# Nanobody design against an archaeal OB domain-containing protein

The target was an OB domain-containing protein from a Theionarchaea archaeon.

Target sequence: MRWEDNIPVINWRDAHKYYNQYVIVEGTIVDTFNSGNVCFLNFHTDYQYFTAVIFACDFPGFLMSPEVFYCGKKVYIIGIIKEYNGSPEIIVKTPQQIRVIRKGGWLYRLQ

Starting nanobody, numbered sequentially along the chain: QVQLVESGGGLVRPGGSLRLSCAASGSISSFVFMGWYRQAPGKQRELVARIALNGKTNYADSVKGRFTISRDNAKNAVYLQMNSLKPEDTAVYYCNAVRANGGYYDYWGQGTQVTVSS

Structure prediction before any mutation:
Amino acid sequence: MRWEDNIPVINWRDAHKYYNQYVIVEGTIVDTFNSGNVCFLNFHTDYQYFTAVIFACDFPGFLMSPEVFYCGKKVYIIGIIKEYNGSPEIIVKTPQQIRVIRKGGWLYRLQ
Amino acid sequence: QVQLVESGGGLVRPGGSLRLSCAASGSISSFVFMGWYRQAPGKQRELVARIALNGKTNYADSVKGRFTISRDNAKNAVYLQMNSLKPEDTAVYYCNAVRANGGYYDYWGQGTQVTVSS
Repeated sequence: MRWEDNIPVINWRDAHKYYNQYVIVEGTIVDTFNSGNVCFLNFHTDYQYFTAVIFACDFPGFLMSPEVFYCGKKVYIIGIIKEYNGSPEIIVKTPQQIRVIRKGGWLYRLQ
Repeated sequence: QVQLVESGGGLVRPGGSLRLSCAASGSISSFVFMGWYRQAPGKQRELVARIALNGKTNYADSVKGRFTISRDNAKNAVYLQMNSLKPEDTAVYYCNAVRANGGYYDYWGQGTQVTVSS
């Protein structure tokens, strides 16, 4: 899946400024939790910060359990930021919404 | 049908403590979140504390260090221990439970009054 060049790229800490906007969120997934019905990919241990949410109906589209695969990974996540109980989230329906940023060979780190 | 019943509210002096309880009619293991919200007269309802199914907690900044949320699956209950109470904590406190199944489904108790006054 190809992402358009004009989509804003934001840090996960700023997600609360972008409700109802289509964006690319950058960050490292530091914690994950799968209840069997929902999977949270968290960028902070406090759930009030931005999270990526996968509902169980979409689990079959992922090759591996998302909570195992994405934990500890630096990622871009594309989608519409929604507000749930004061917290920003992107509901992820397909793995094509998540791009893992890998350091390998000559992959450069911006910063 | 899910029913949530709060108890433990009341009148307390500043600096005092209260423990709120929320008993659920269904198994609390089916909820991804349980928590407490409060609403003071003329103000919006606000999150006070939330506990996830995996035990992870979240607190409003105004209550951090003073309030503690916990759950007891054997008693099918969620608790809010409120210490060092201030007049600003005066509100109706609502128990909330959230089921996630293709979307979020919120359930609410009727509320219990907490009044902090001399």

All structures and binding effects here were predicted from computer models of the interface, and none was measured.

## 1. Candidate at positions 54, 98, 99 and 105

The replacements were N to D at position 54 in CDR2 and, in CDR3, V to F at 98, R to S at 99 and Y to E at 105. N54 had packed against target F33 and hydrogen-bonded to target Y47, and V98 had rested on target Y84. The other two had no stable contacts.

The predicted effect was strongly negative, so the starting design remained the current lead. No reliable binding pose emerged, and no single replacement could be blamed.

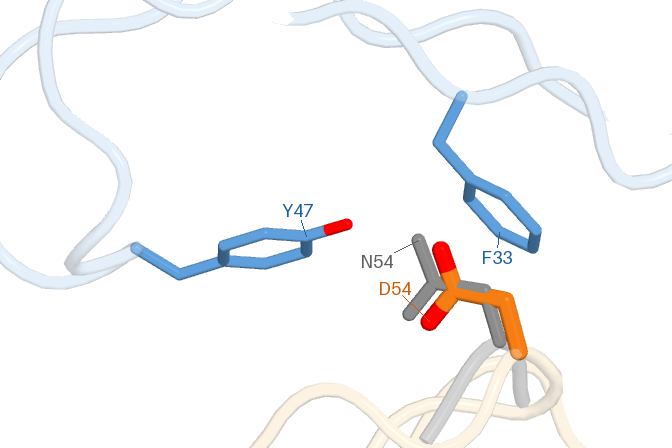
N to D at position 54 beside target F33 and Y47, with the old side chain gray, the new one orange and target residues blue. In every panel, a dashed line is a polar contact in that particular model; the text follows the consensus of the predictions, so the two can differ.

## 2. Candidate at position 104

Y to I at position 104 removed a CDR3 ring that lay against target F55, Y84 and E89 and hydrogen-bonded to E89. The result was a large predicted loss, with no dependable pose. Isoleucine is hydrophobic but offers neither a flat ring nor a hydroxyl, and probably could not replace those contacts.

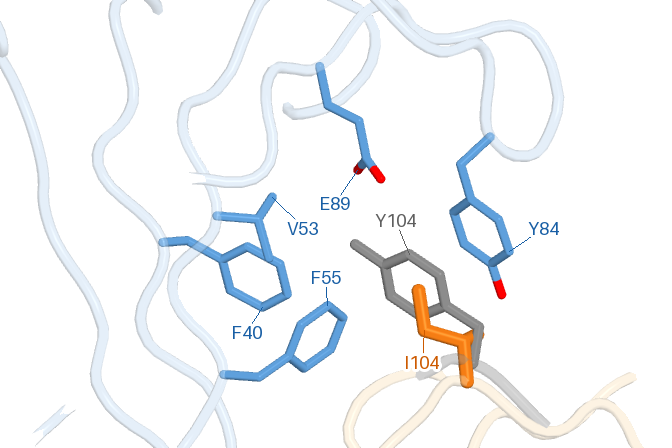
Y to I at position 104, laid onto the lead's pose near target F55, Y84 and E89.

## 3. Candidate at position 106

D to A at position 106 took out the CDR3 carboxylate that hydrogen-bonded to target Y84. The candidate came out far behind in the prediction and could not be placed with confidence. A methyl group cannot accept that bond, which may have helped anchor the loop.

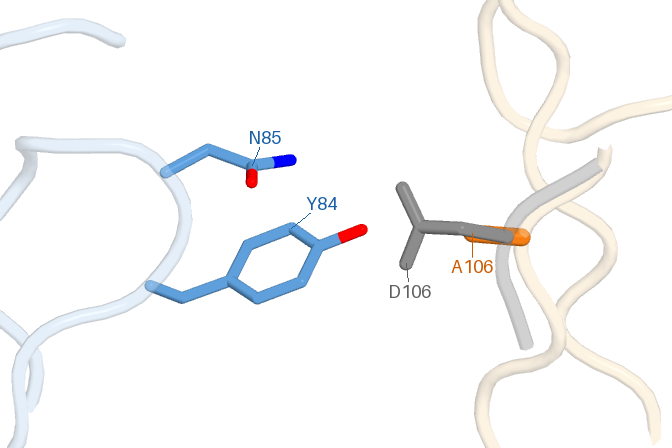
D to A at position 106, laid onto the lead's pose near target Y84 and N85.

## 4. Candidate at position 98

V to T at position 98 put a hydroxyl into the side chain that packed on target Y84. The prediction was essentially unchanged, and the lead kept valine. Threonine, which has a similar shape, hydrogen-bonded to Y84 instead, apparently an even trade.

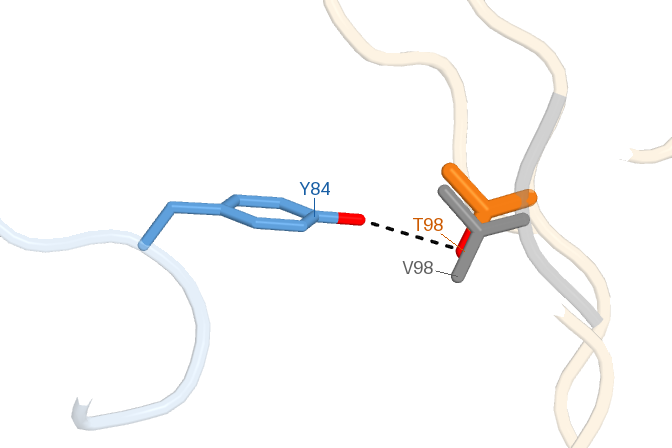
V to T at position 98 beside target Y84.

## 5. Candidate at position 102

G to A at position 102 added a methyl group where CDR3 only grazed target F55. The predicted effect was neutral, and the lead stayed as it was. Alanine brushed F55 just as lightly, suggesting room for the methyl but little for it to do.

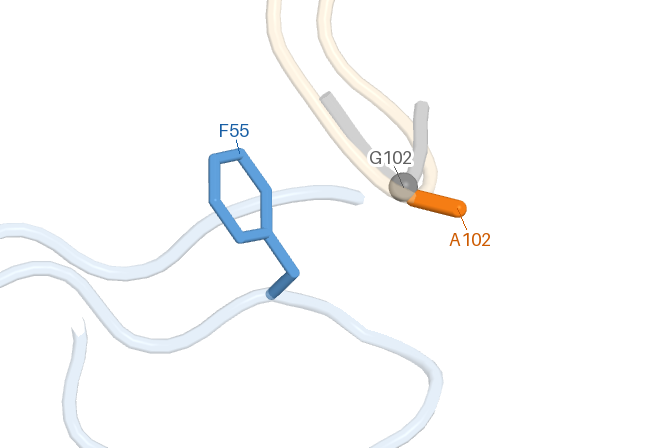
G to A at position 102 beside target F55.

## 6. Candidate at positions 29, 32, 101 and 102

CDR1 received S to L at position 29 and V to I at 32, while CDR3 received N to S at 101 and G to A at 102. V32 had packed on target V38 and G102 had grazed target F55. S29 and N101 had no lasting contacts.

The candidate came out ahead in the prediction and became the current lead, carrying all four forward. I32 reached target F33 and F40 as well as V38. S101 brushed target N37, F55 and A56, A102 brushed target F55 and C57, and L29 made no stable contact. Better filling of a hydrophobic patch by isoleucine was a plausible cause, but that replacement was never tested alone.

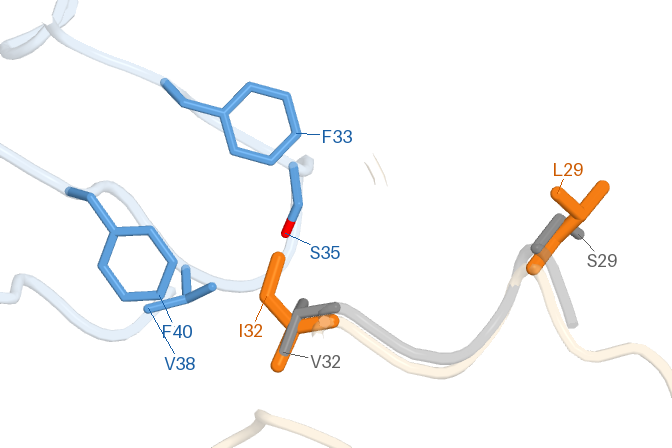
V to I at position 32 and S to L at 29, with target F33, S35, V38 and F40.

## 7. Candidate at position 104

V replaced Y at position 104, the tyrosine packed against target F55, Y84 and E89. The predicted effect was strongly negative, and the pose was uncertain. Valine is shorter than isoleucine and likewise cannot hydrogen-bond to E89, so it probably left the site underfilled.

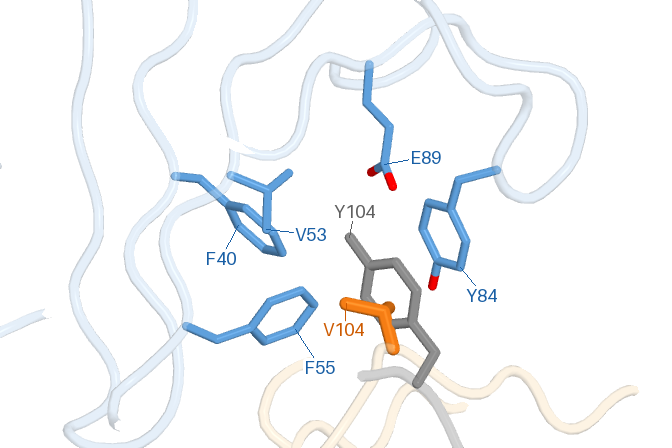
Y to V at position 104 among target F40, V53, F55, Y84 and E89.

## 8. Candidate at position 104

Y to G at position 104 removed the whole side chain from its place against target F55, Y84 and E89. A large predicted loss followed, without a trustworthy pose. Besides giving up the ring and hydroxyl, glycine may have loosened CDR3.

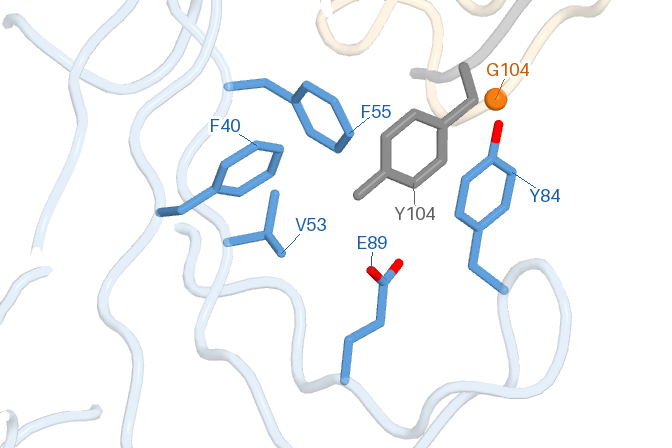
Y to G at position 104, laid onto the lead's pose near target F55, Y84 and E89.

## 9. Candidate at position 58

N to S at position 58 shortened a CDR2 residue that hydrogen-bonded to target D46. This gave a predicted gain, and S58 joined the current lead. Serine kept the bond and also packed against target Q48, although binder F33 lost a contact with target Y84. The smaller polar group may have let CDR2 sit closer to this target loop.

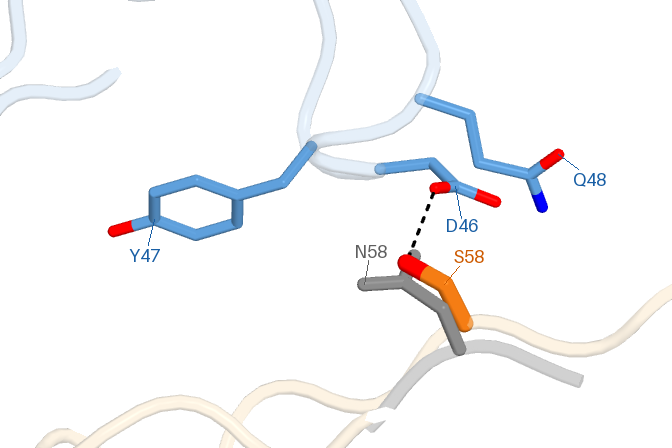
N to S at position 58 beside target D46, Y47 and Q48.

## 10. Candidate at positions 33, 50, 101 and 104

This candidate combined F to L at position 33, R to G at 50, S to Q at 101 and Y to K at 104. Binder F33, in CDR1, had packed on target F40 and Y47, and Y104 on target F55, Y84 and E89. R50, in CDR2, had lightly touched target Y47, Q48, N85 and S87, and S101 had brushed target N37, F55 and A56.

It fell far behind in the prediction, with no settled pose. Losing Y104 might have been enough, judging by earlier candidates, but the four effects could not be separated.

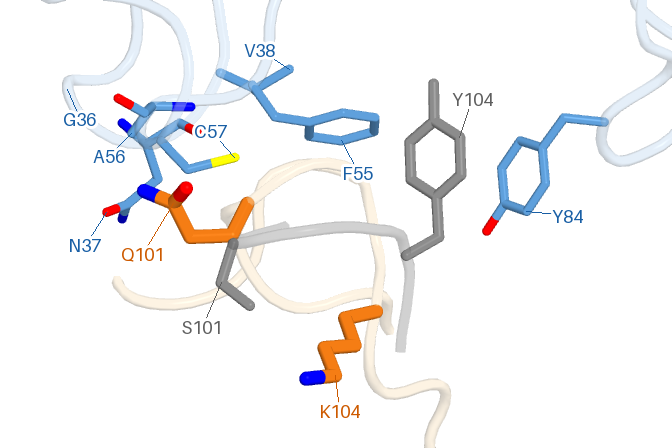
Y to K at position 104 and S to Q at 101, laid onto the lead's pose near target N37, F55, A56 and Y84.

## 11. Candidate at position 53

L to F at position 53 enlarged the CDR2 side chain resting on target F33. The predicted effect was strongly negative. Phenylalanine still packed on that residue, so the contacts did not explain the loss. The rigid ring may simply have fitted less well.

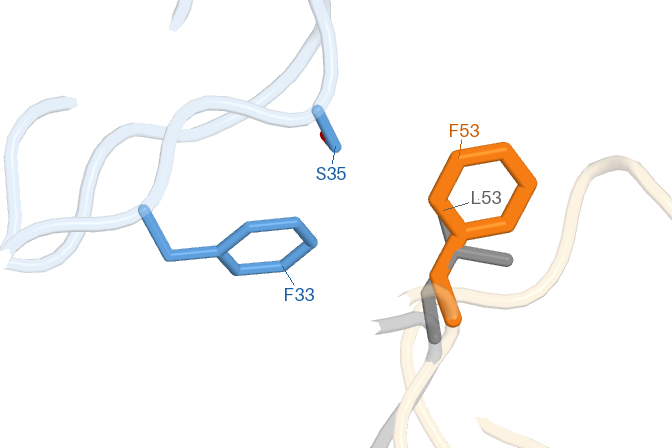
L to F at position 53 beside target F33 and S35.

## 12. Candidate at position 104

Y to D at position 104 put a negative charge in place of the ring that packed on target F55 and Y84 and bonded to target E89. The predicted loss was large, and no reliable pose was found. Aspartate lacks the ring's packing surface and would probably be repelled by E89.

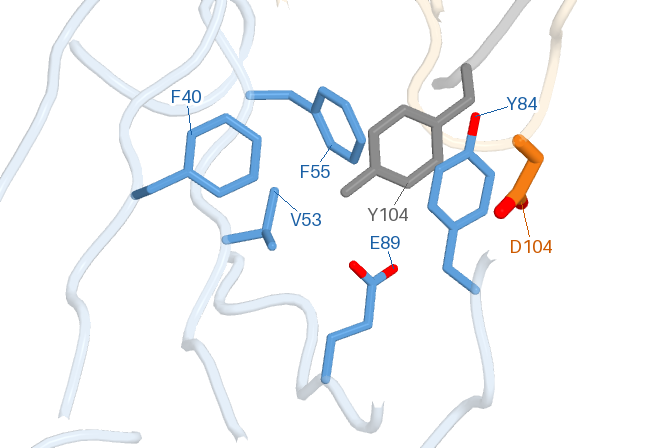
Y to D at position 104 among target F40, V53, F55, Y84 and E89.

## 13. Candidate at position 54

N to D at position 54 was made alone, changing the amide that packed on target F33 and hydrogen-bonded to target Y47. The candidate came out far ahead in the prediction and became the current lead.

D54 kept both contacts and added packing on Y47. Binder K56 gained packing on target T45, while binder A100 lost its packing on target F55. A carboxylate may accept the hydrogen bond from Y47 more strongly, and nearby K56 may have offset its closeness to the like-charged target D31. Candidate 1's loss therefore probably came from its other replacements, though the lead had changed since then.

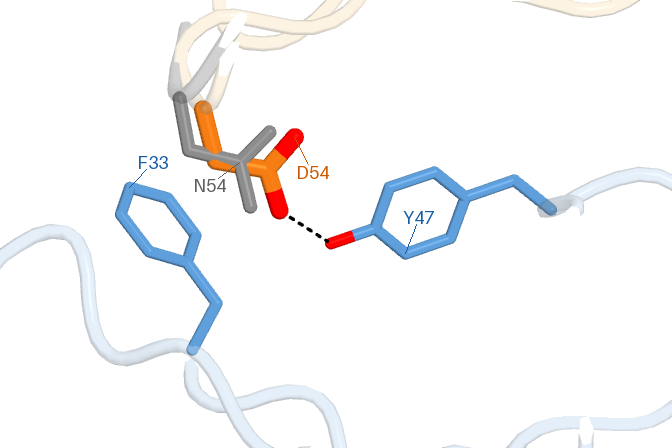
N to D at position 54 beside target F33 and Y47.

## 14. Candidate at positions 50, 52, 58 and 101

The replacements were R to W at position 50, A to Y at 52, S to T at 58 and S to N at 101. In this lead R50 hydrogen-bonded to target S87, A52 packed on target Y47, and S58 engaged target D46 and Q48. S101 made only glancing contacts.

The predicted effect was strongly negative, and the binder had no convincing placement. Two bulky rings may have crowded CDR2 against the target, but neither was tested separately.

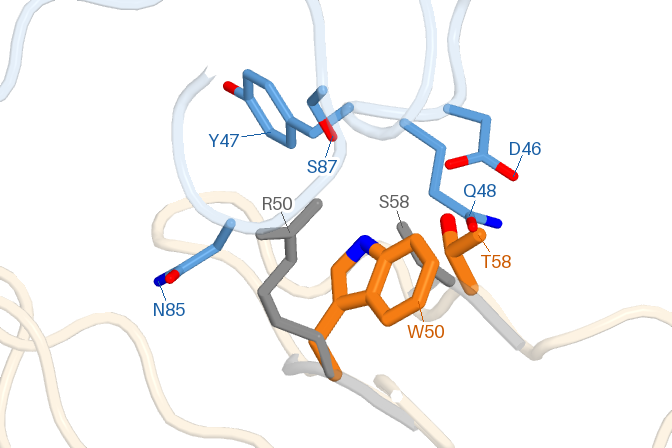
R to W at position 50 and S to T at 58, laid onto the lead's pose near target D46, Y47, Q48, N85 and S87.

## 15. Candidate at position 58

S to A at position 58 removed the hydroxyl from the residue that bonded to target D46 and packed on target Q48. This brought a large predicted loss.

A58 had no stable contact. Binder Y37 also lost its packing on target N85, binder L47 its packing on target Q48, and D106 its bond to target Y84, though A100 regained target F55. Small size alone was evidently not enough, and the bond to D46 probably helped seat the wider interface.

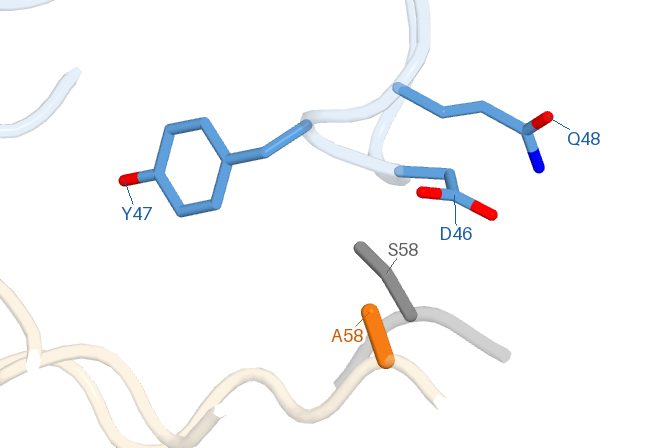
S to A at position 58 beside target D46, Y47 and Q48.

## 16. Candidate at positions 54, 57, 101 and 103

D to W at position 54 came with T to V at 57, S to D at 101 and G to N at 103. D54 had engaged target F33 and Y47. The others had only skimmed the target, T57 at D46, S101 around N37, F55 and A56, and G103 at F55.

The candidate came out far behind in the prediction, lacking a reliable pose. A bulky tryptophan in place of the hydrogen-bonding aspartate was a reasonable suspect, but its effect was not isolated.

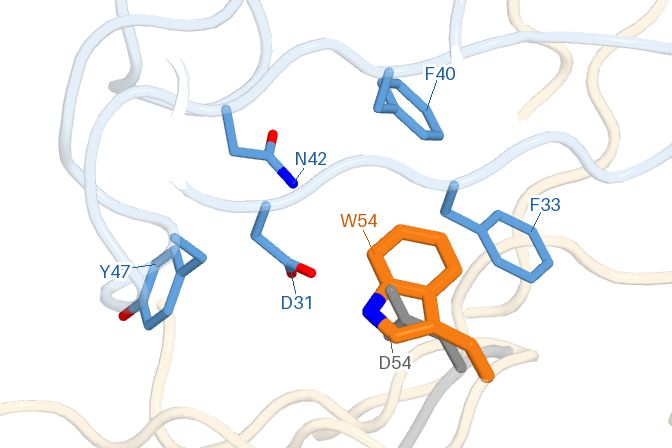
D to W at position 54 among target D31, F33, F40, N42 and Y47.

## 17. Candidate at positions 32, 96, 102 and 104

This candidate carried I to P at position 32, N to D at 96, A to P at 102 and Y to F at 104. I32 had packed on target F33, V38 and F40, and Y104 had supplied its ring contacts and the bond to target E89. In CDR3, N96 had grazed target N85 and A102 target F55.

The predicted loss was large, and the pose unresolved. Phenylalanine cannot make the E89 bond, but the prolines could also have distorted both loops, so this did not establish the hydroxyl's importance.

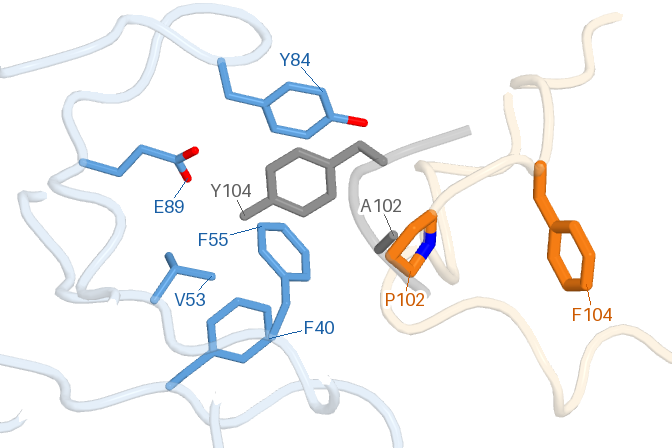
Y to F at position 104 and A to P at 102, laid onto the lead's pose near target F55, Y84 and E89.

## 18. Candidate at position 33

F to I at position 33 exchanged the binder ring lying against target F40 and Y47 for a branched side chain. The predicted effect was strongly negative, with no dependable pose. Those two aromatic residues seemed to need a broad, flat partner more than hydrophobicity alone.

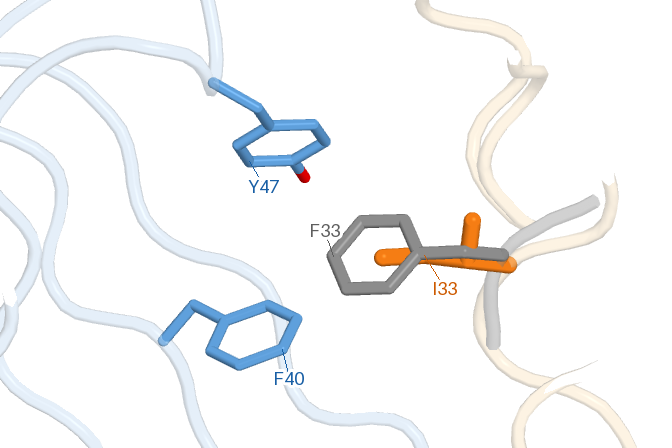
F to I at position 33 beside target F40 and Y47.

## 19. Candidate at position 104

Y to W at position 104 offered a larger ring in place of the one contacting target F55, Y84 and E89. It finished far behind in the prediction and could not be positioned confidently. Tryptophan is wider and holds its hydrogen-bond donor elsewhere, so the site probably depended on tyrosine's particular geometry.

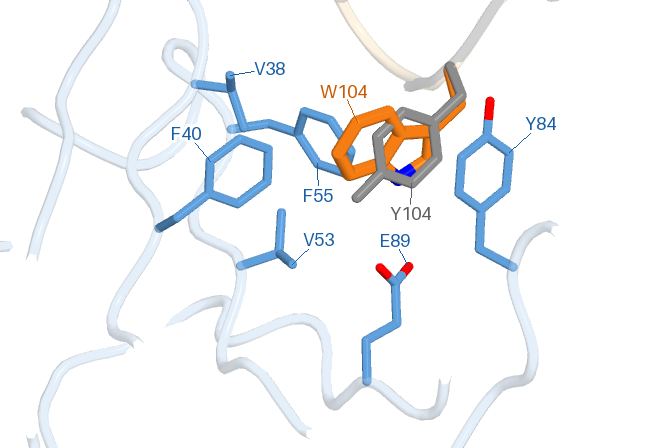
Y to W at position 104 among target V38, F40, V53, F55, Y84 and E89.

## The final design

Candidate 13 was the best overall, far ahead of the starting design in the prediction and with a confidently modelled interface. It carried L29, I32, S101 and A102 from candidate 6, S58 from candidate 9, and its own D54.

Final sequence: QVQLVESGGGLVRPGGSLRLSCAASGSILSFIFMGWYRQAPGKQRELVARIALDGKTSYADSVKGRFTISRDNAKNAVYLQMNSLKPEDTAVYYCNAVRASAGYYDYWGQGTQVTVSS

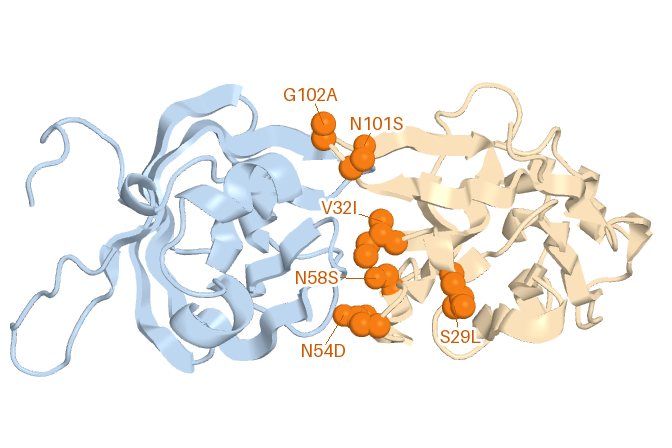
The final complex, with the target pale blue, the binder pale orange and side chains that differ from the start as orange spheres.

## What the predictions favored for this target

The predictions favored two binder aromatics: Y104 against target F55, Y84 and E89, and F33 against target F40 and Y47. Beside them, I32 covered target F33, V38 and F40, although its own contribution was not isolated. Leucine was preferred to phenylalanine at position 53.

Small polar side chains suited CDR2, with D54 bonding to target Y47 and S58 to target D46. D106 in CDR3 appeared to be needed for its bond to target Y84. The modelled interface also included a salt bridge from binder K56 to target D31 and hydrogen bonds from binder Y37 to target N85, R50 to target S87 and the Y59 backbone to target Q48.

Binder positions 98 and 102 tolerated the conservative replacements tried alone. The predictions argued against replacing Y104 with anything tested, putting isoleucine at 33 or a ring at 53, and removing the hydrogen-bonding groups at 58 or 106.